# Minibinder mutations against a DUF123 domain-containing protein

The target is a DUF123 domain-containing protein.

Target sequence: MKGIYILVVNLQNDSKIRIGSMGIIPFRKGTYAYVGSAMGGLEARIRRHLRTRKKLHWHIDYLLKRAVVMKVLVKGTSSKSEECRTAGLLQSFGAAAVEDFGSSDCKCASHLFYFNSIPELQISNFTKHENPACMQ

Starting minibinder sequence: QSMTASELLDKMLEIADKRAKKELRERGIDPEEYFRKHGHPSEESDEIFPLEMQVELWKQKVENGELTVEELKELLKEIQ

Structure prediction before any mutation:
């Protein structure tokens, strides 16, 4: 199945984290949502993100060394354009964009969003993804 | 002689990394520049990282008992 995914992650402490070419970025403790797409397949992409030992390729890889994935939400679609629509939707829920995160080569302003509190996200057509690697 | 599934999968991921870098170079893209500039998996990622994605699916099958260590050894030979 191909489509859009959201990684909901928690950072337990205020941290300064090197994020690839962005340099050292300050992150507030709390909940973040990362929006991505996997037109080649959701399962393999999600498993790759959740792998603990991996080469750091993308911005999200650096954050995931310090943050814990709490849950993964998925939506089946063949339309990659829904990625930026989903990012915009998260901002409409009151999330603050982490500027330029993951967007160096796409039209989204950001792929990572910060929540002051953990919202109960009822995002249209997204369902919870169950992945054994996420459990430990 | 006797490798675990985990060791076989790790070796496959090393091969996958080399293939991704080779694919980028064939497209005229410096791999270090690509990873520095591309902060997010893009639509091209499925064309650059097909083996890495396949290895994740084989790992899932091993975990589910749908793929044996011997079958994994044969797959490693095929991608080398």
């Amino acid at each position: 199945m191909k489509g859009i995914y959201i990684l909901v992650v928690n950072l337990q402490n205020d941290s300064k984290i090197r994020i690839g070419s962005m340099g050292i970025i300050p992150f507030r403790k709390g909940t973040y949502a990362y929006v991505g797409s996997a037109m080649g397949g959701l399962e393999a992409r999600i498993r790759r993100h959740l792998r603990t030992r991996k080469k750091l390729h993308w911005h999200i890889d650096y954050l995931l060394k310090r943050a814990v994935v709490m849950k993964v939400l998925v939506k089946g679609t063949s339309s990659k354009s829904e990625e930026c629509r989903t990012a915009g939707l998260l901002q409409s829920f009151g999330a603050a964009a982490v500027e330029d995160f993951g967007s160096s080569d796409c039209k989204c302003a950001s792929h990572l969003f910060y929540f002051n509190s953990i919202p109960e996200l009822q995002i249209s057509n997204f369902t919870k993804h169950e992945n054994p690697a996420c459990m430990q | 002689q006797s490798m675990t599934a985990s060791e076989l999968l790790d070796k496959m991921l090393e091969i996958a990394d080399k293939r991704a870098k080779k694919e980028l170079r064939e497209r005229g893209i410096d791999p270090e520049e690509y990873f520095r500039k591309h902060g997010h998996p893009s639509e091209e990622s499925d064309e650059i990282f097909p083996l890495e994605m396949q290895v994740e699916l084989w790992k899932q099958k091993v975990e589910n008992g749908e793929l044996t260590v011997e079958e994994l050894k044969e797959l490693l030979k095929e991608i080398q």

All structures here are computed, and every outcome reflects a prediction about the interface, not a measurement.

## Round 1: G39P

G39P, in a binder loop, scores far above the starting design, which has no reliably predicted pose. Pro39 rests against the target's His59 and Gly102, and its backbone hydrogen-bonds to the backbone of His59. Glycine is very flexible and proline is constrained by its ring, so the mutation may hold the loop in a shape that fits this surface. The variant becomes the incumbent.

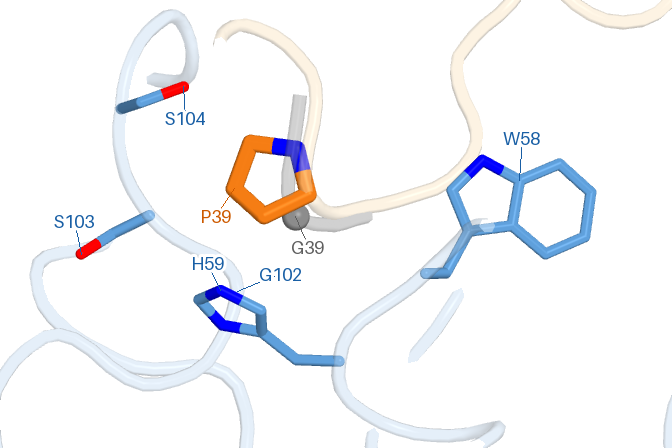
G39P with target Trp58, His59 and Gly102 to Ser104, showing the old residue in gray, the new in orange and the target's in blue. In every panel, a dashed line is a polar contact in that particular model; the text goes by what most predictions agree on, which may be fewer bonds.

## Round 2: E43R

In helix 3, E43R scores far below the incumbent. The binder's Glu43 lies against target Met39, and with arginine there the complex can no longer be modelled with confidence. Glu43 has no salt bridge to lose, so its contacts do not fully explain the drop. Added positive charge near an arginine-rich target surface is one possible cause.

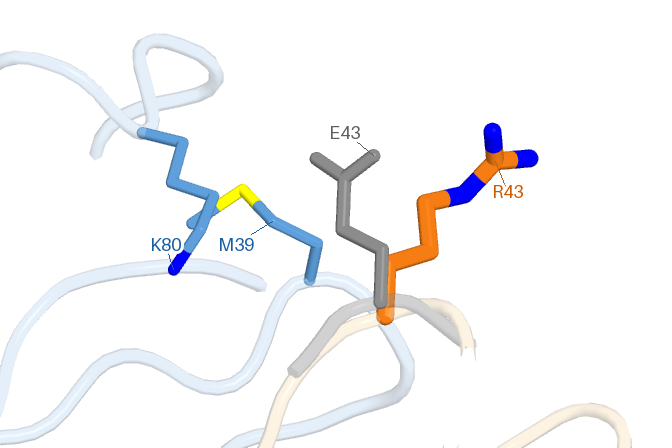
E43R with target Met39 and Lys80.

## Round 3: L13Q

The helix 1 mutation L13Q lands far below the incumbent. Leu13 leans on the target's Arg51, whereas the glutamine variant has no dependable pose. Arginine has a hydrocarbon stretch behind its charged tip, and leucine probably covers that stretch better than a polar amide can.

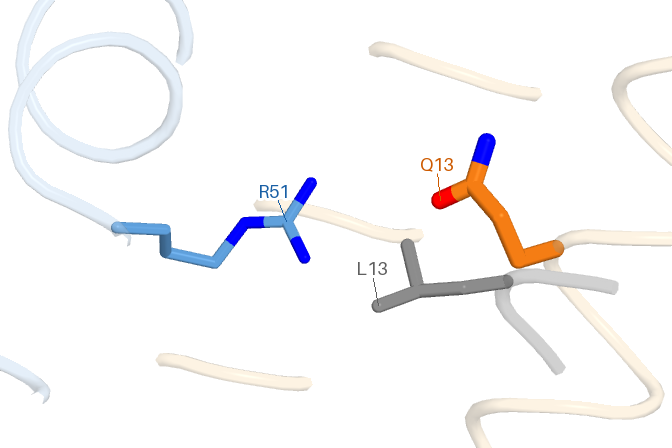
L13Q beside target Arg51.

## Round 4: L57V

With L57V in helix 4, the design scores far below the incumbent. Leu57 meets the target's Glu43 and Ala44, and valine leaves the binder's placement uncertain. Although still hydrophobic, valine is shorter and branches closer to the backbone, so it may both fall short of the target and suit the helix less well.

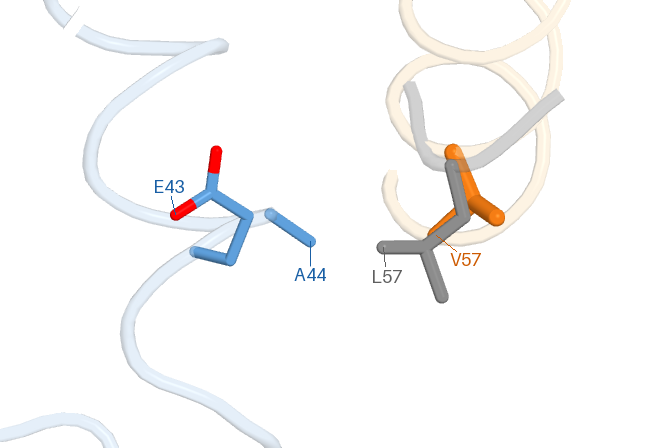
L57V with target Glu43 and Ala44.

## Round 5: H40S

H40S, next to Pro39 in the binder's loop, scores far below the incumbent. His40 hydrogen-bonds to the target's Tyr34, Glu83 and His111, and fits against Tyr34, Gly102 and His111. No convincing pose emerges with serine. Its hydroxyl can form hydrogen bonds, but the side chain is probably too short to reach these partners.

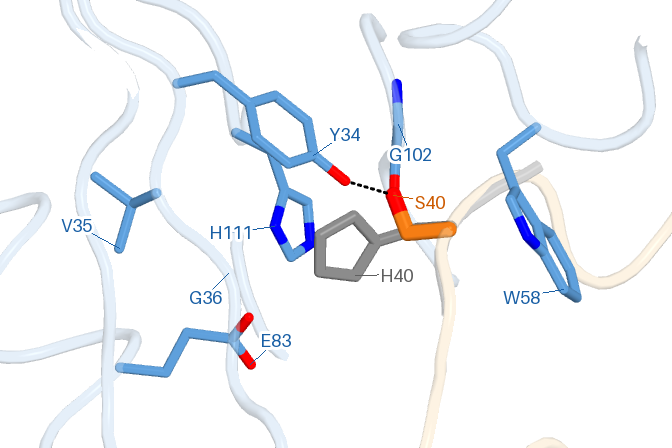
H40S among target Tyr34, Glu83, Gly102 and His111.

## Round 6: K21E

K21E, in helix 1, scores far above the incumbent. Lys21 has no consistent contact with the target, and Glu21 only grazes target Lys55, which is too little to explain so large a gain. The likelier cause is longer-range electrostatics, since swapping a positive charge for a negative one should suit the target's many nearby lysines and arginines. The incumbent now carries G39P and K21E.

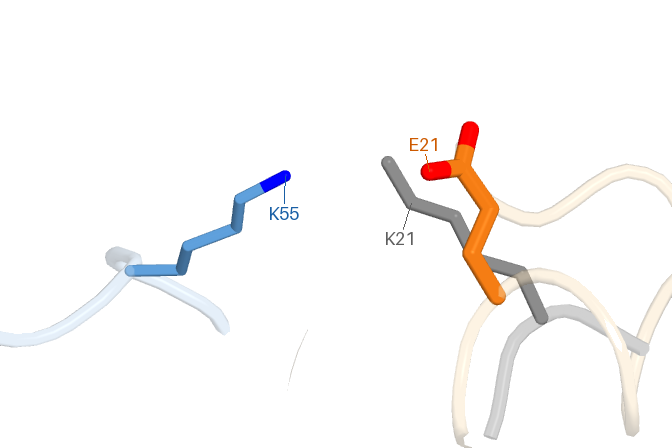
K21E beside target Lys55.

## Round 7: F35K

Making F35K in helix 2 puts the design below the incumbent. Phe35 sits against the target's His57, while Lys35 gives up that contact and hydrogen-bonds to the backbone of target Leu56. Aromatic packing seems to be worth more here than a hydrogen bond from a flexible, positively charged side chain.

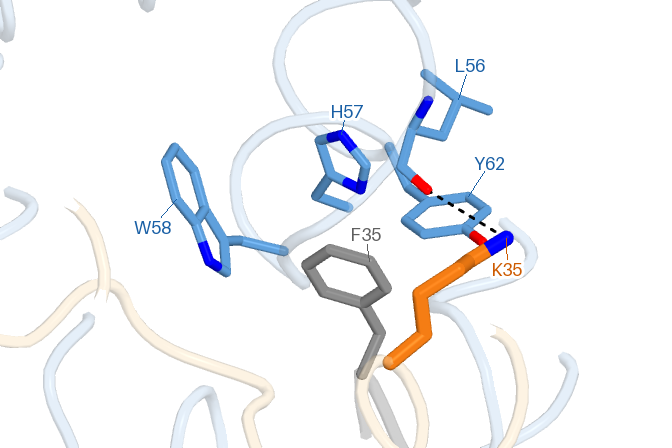
F35K with target Leu56, His57, Trp58 and Tyr62.

## Round 8: E56D

E56D, in helix 4, scores below the incumbent. Glu56 nestles against the target's Ala44, Arg47 and Arg48, forms salt bridges with Arg47 and Arg51, and has a backbone hydrogen bond with Arg47. Asp56 keeps only the packing on Arg47 and the bridge to Arg51. The charge is unchanged, which suggests that glutamate's extra length is what lets it engage the whole patch.

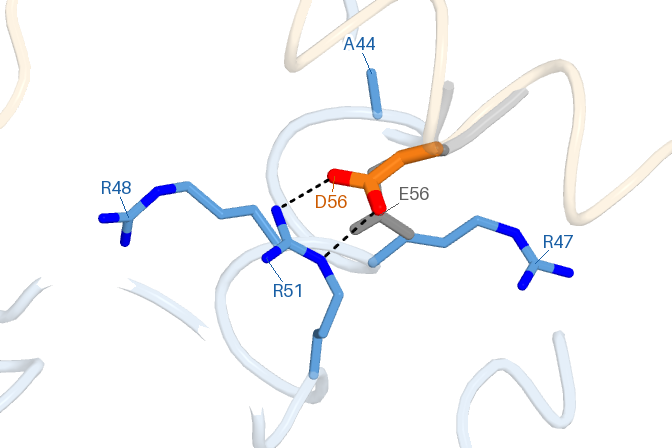
E56D with target Ala44, Arg47, Arg48 and Arg51.

## Round 9: M53K

The M53K variant, also altered in helix 4, scores far below the incumbent. Met53 covers the target's Ala44 and Arg48, and with lysine the prediction settles on no clear pose. Lysine has a similar reach, but it would bring a positive charge to a nonpolar contact right beside an arginine, where it is probably unwelcome.

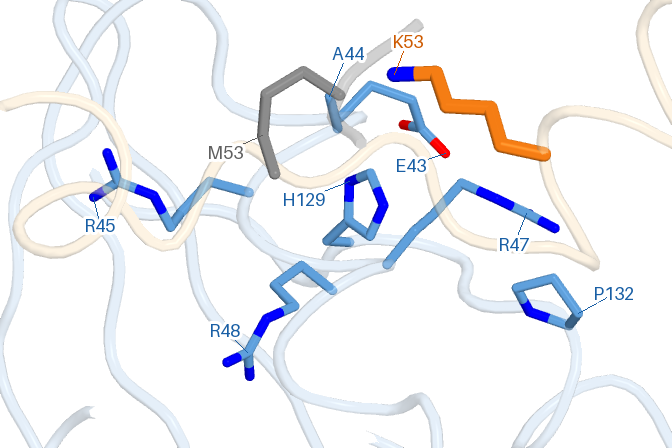
M53K laid onto the earlier design's pose, with target residues including Ala44, Arg45, Arg47 and Arg48.

## Round 10: E52R

E52R in helix 4 comes in far below the incumbent. Glu52 lies along the target's Arg48 and forms salt bridges with Arg48 and Arg51. The arginine variant cannot be placed with any certainty, plausibly because reversing the charge turns those attractions into repulsion.

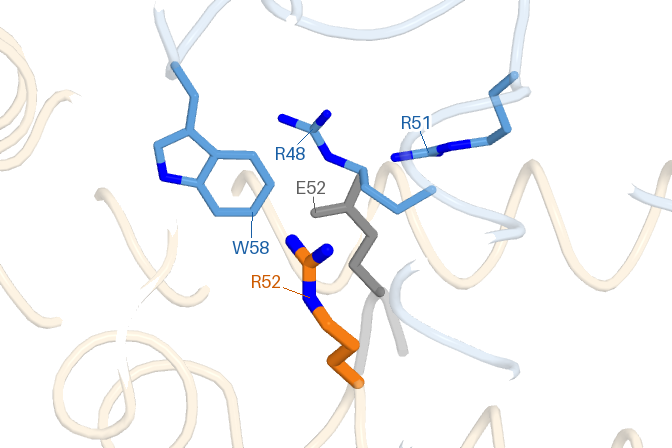
E52R with target Arg48, Arg51 and Trp58.

## Round 11: E56K

Back at binder position 56, E56K scores far below the incumbent. Glutamate's salt bridges to target Arg47 and Arg51 are impossible for lysine, and the variant lacks a trustworthy pose. Set beside the milder loss with aspartate, this suggests that the sign of the charge matters even more than side-chain length.

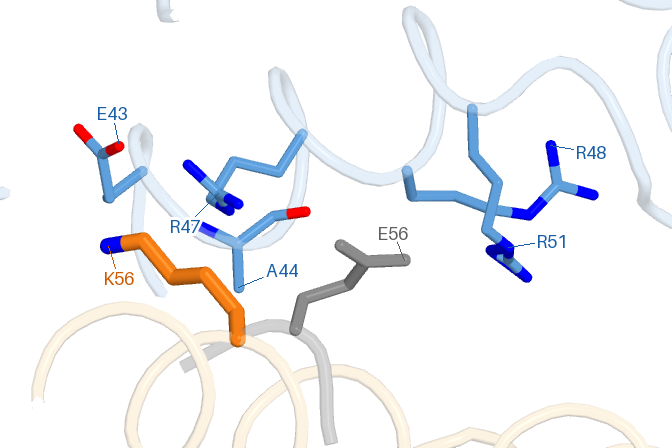
E56K overlaid on the earlier design's pose, with target Ala44, Arg47, Arg48 and Arg51.

## Round 12: F49Y

F49Y, in the loop before helix 4, scores below the incumbent. Phe49 touches both His57 and Trp58 of the target, but Tyr49 retains only His57. The added hydroxyl may shift the ring or sit poorly in this aromatic patch, costing it the tryptophan contact.

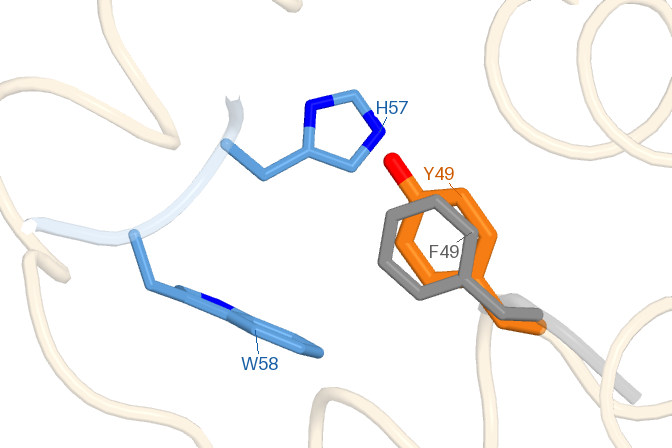
F49Y with target His57 and Trp58.

## Round 13: K37R

K37R in helix 2 scores about level with the incumbent. Lys37 has a backbone hydrogen bond with target Ser104, which Arg37 merely brushes. Elsewhere, binder Phe35 gains contact with target Trp58, while binder Asp46 loses its hydrogen bond to the backbone of target Gly40. These changes may roughly cancel, and the incumbent keeps Lys37.

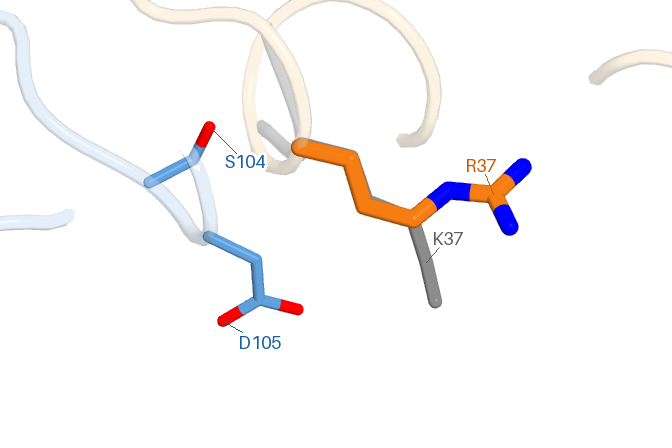
K37R with target Ser104 and Asp105.

## Round 14: F49D

With F49D, the design falls far below the incumbent. Phenylalanine's packing against target His57 and Trp58 disappears, and Asp49 finds no lasting partner. Helix 4 is affected too: binder Leu57 leaves the target's Glu43 and Ala44, and binder Gln60 loses its hydrogen bond to that same glutamate. The ring may therefore help seat the neighboring helix, a job that extra negative charge apparently cannot do.

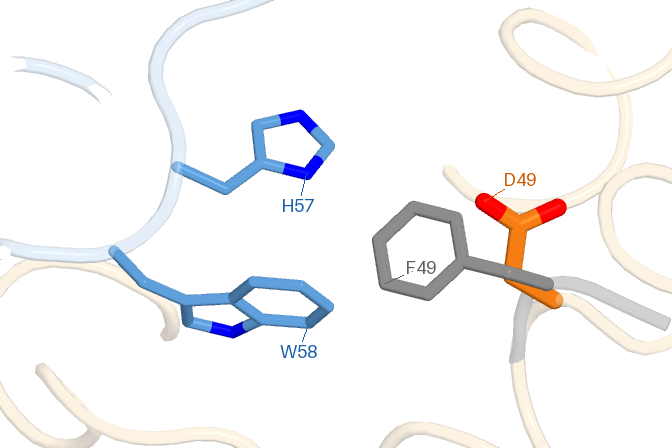
F49D with target His57 and Trp58.

## Round 15: E56Y

E56Y scores far below the incumbent. Tyr56 still lies against target Ala44 and Arg47, but it lacks glutamate's salt bridges, backbone hydrogen bond and contact with Arg48. Binder Met53 picks up target Gly40, yet binder Glu52 loses its bridge to Arg51, and binder Leu57 and Gln60 lose their respective packing and hydrogen bond with target Glu43. A bulky neutral ring appears to disturb the helix's fit as well as remove a useful charge.

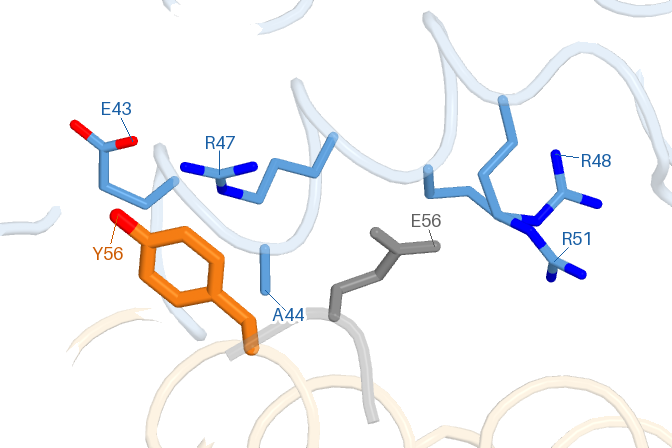
E56Y with target Glu43, Ala44, Arg47, Arg48 and Arg51.

## Round 16: H40Q

The loop mutation H40Q scores above the incumbent. Gln40 keeps histidine's hydrogen bond and packing with target His111 but drops the contacts with target Tyr34, Glu83 and Gly102. Meanwhile, the binder's own Tyr34 and Phe35 come to rest on target Trp58. Binder Asp46 loses its hydrogen bond to the backbone of target Gly40, and binder Phe49 parts from target His57.

Glutamine probably supplies the polar reach that serine lacks, while allowing more aromatic packing around Trp58. With contacts both gained and lost, that reading is tentative. H40Q joins G39P and K21E in the incumbent.

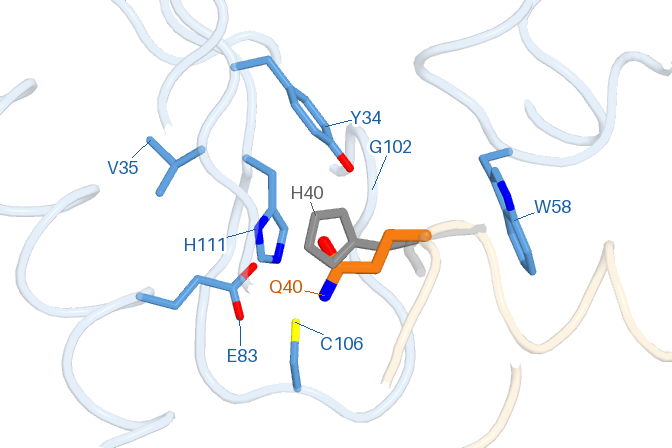
H40Q among target Tyr34, Trp58, Glu83, Gly102 and His111.

## Round 17: E56R

E56R leaves the design far below the incumbent. In the incumbent, Glu56 contacts target Ala44, Arg47 and Arg48 and pairs with the charge of Arg51. With Arg56, the binding arrangement becomes uncertain. As with lysine, repulsion from the target's arginines is the likely reason.

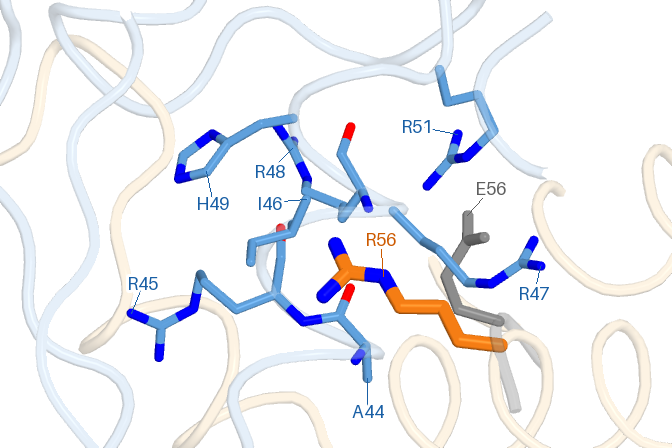
E56R placed on the earlier design's pose, with target residues including Ala44, Arg47, Arg48 and Arg51.

## Round 18: E63R

Further along helix 4, E63R scores far below the incumbent. Glu63 forms a salt bridge with target Arg47, and the arginine variant yields no reliable pose. The preference for acidic side chains seems to extend to this end of the helix.

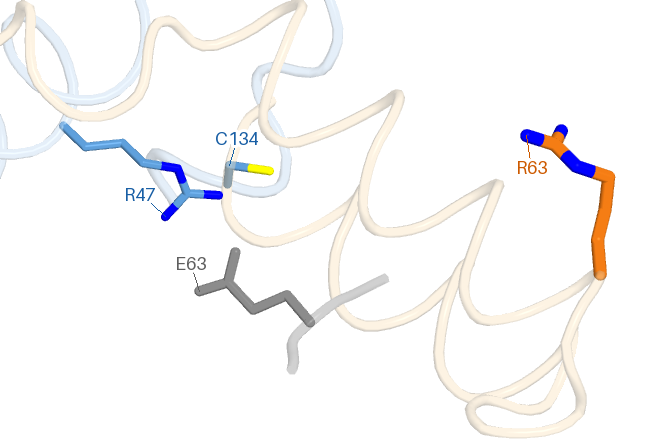
E63R laid onto the earlier design's pose, with target Arg47 and Cys134.

## Round 19: E52Y

The E52Y variant scores far below the incumbent. Where Glu52 bridges to target Arg48 and Arg51, Tyr52 makes no persistent contact, and the neighboring binder Met53 also comes away from Arg48. Tyrosine adds no positive charge, so losing the acid may be costly even without the repulsion suspected for E52R.

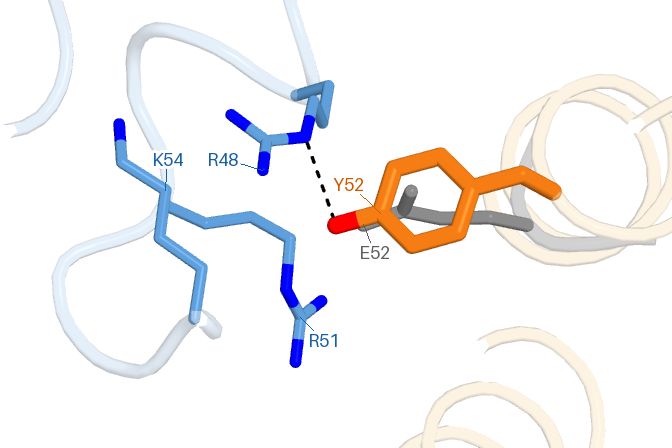
E52Y with target Arg48, Arg51 and Lys54.

## K21E, G39P and H40Q together

The best design overall carries K21E, G39P and H40Q. It scores far above the starting design, and its interface is predicted with confidence.

Final sequence: QSMTASELLDKMLEIADKRAEKELRERGIDPEEYFRKHPQPSEESDEIFPLEMQVELWKQKVENGELTVEELKELLKEIQ

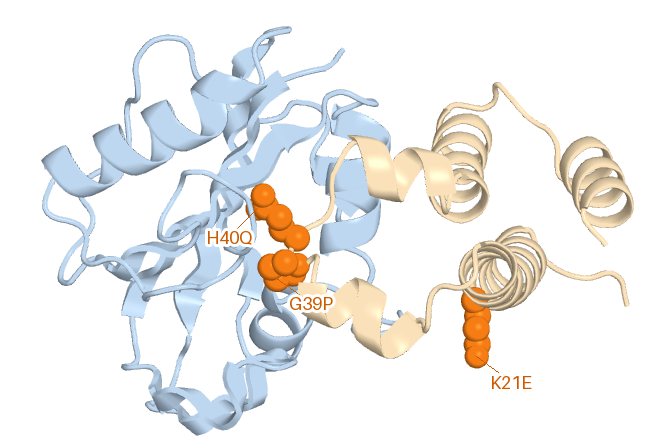
The final complex, with the target in pale blue, the binder in pale orange and the side chains from K21E, G39P and H40Q as orange spheres.

The predictions favor an acidic face on binder helix 4, opposite the target's Arg47, Arg48 and Arg51. Glu52, Glu56 and Glu63 supply the salt bridges, and at position 56 glutamate scores above even aspartate. Nonpolar side chains with enough reach complete this surface: binder Met53 and Leu57 over target Ala44, and Leu13 from helix 1 against target Arg51. Glutamate is also preferred to lysine at binder position 21, despite little direct contact.

In the loop after helix 2, the models favor proline at position 39 against target His59 and Gly102 to Ser104. Position 40 appears to need a polar side chain long enough to reach target His111, with glutamine the best of those tried. Around target Trp58, phenylalanine is preferred at binder positions 35 and 49. Binder Tyr34 joins that cluster, and binder Asp10 and Asp46 pair with target Arg53 and Arg45 respectively, though no round tests these positions.

For predicted binding, the changes to avoid are positive charge at binder positions 35, 43, 52, 53, 56 and 63, tyrosine in place of Glu52 or Glu56, shorter side chains at 40, 56 and 57, and more polar replacements for Leu13 or Phe49. The predictions favor negative charge toward the target's basic residues, provided the binder's nonpolar and aromatic contacts are preserved.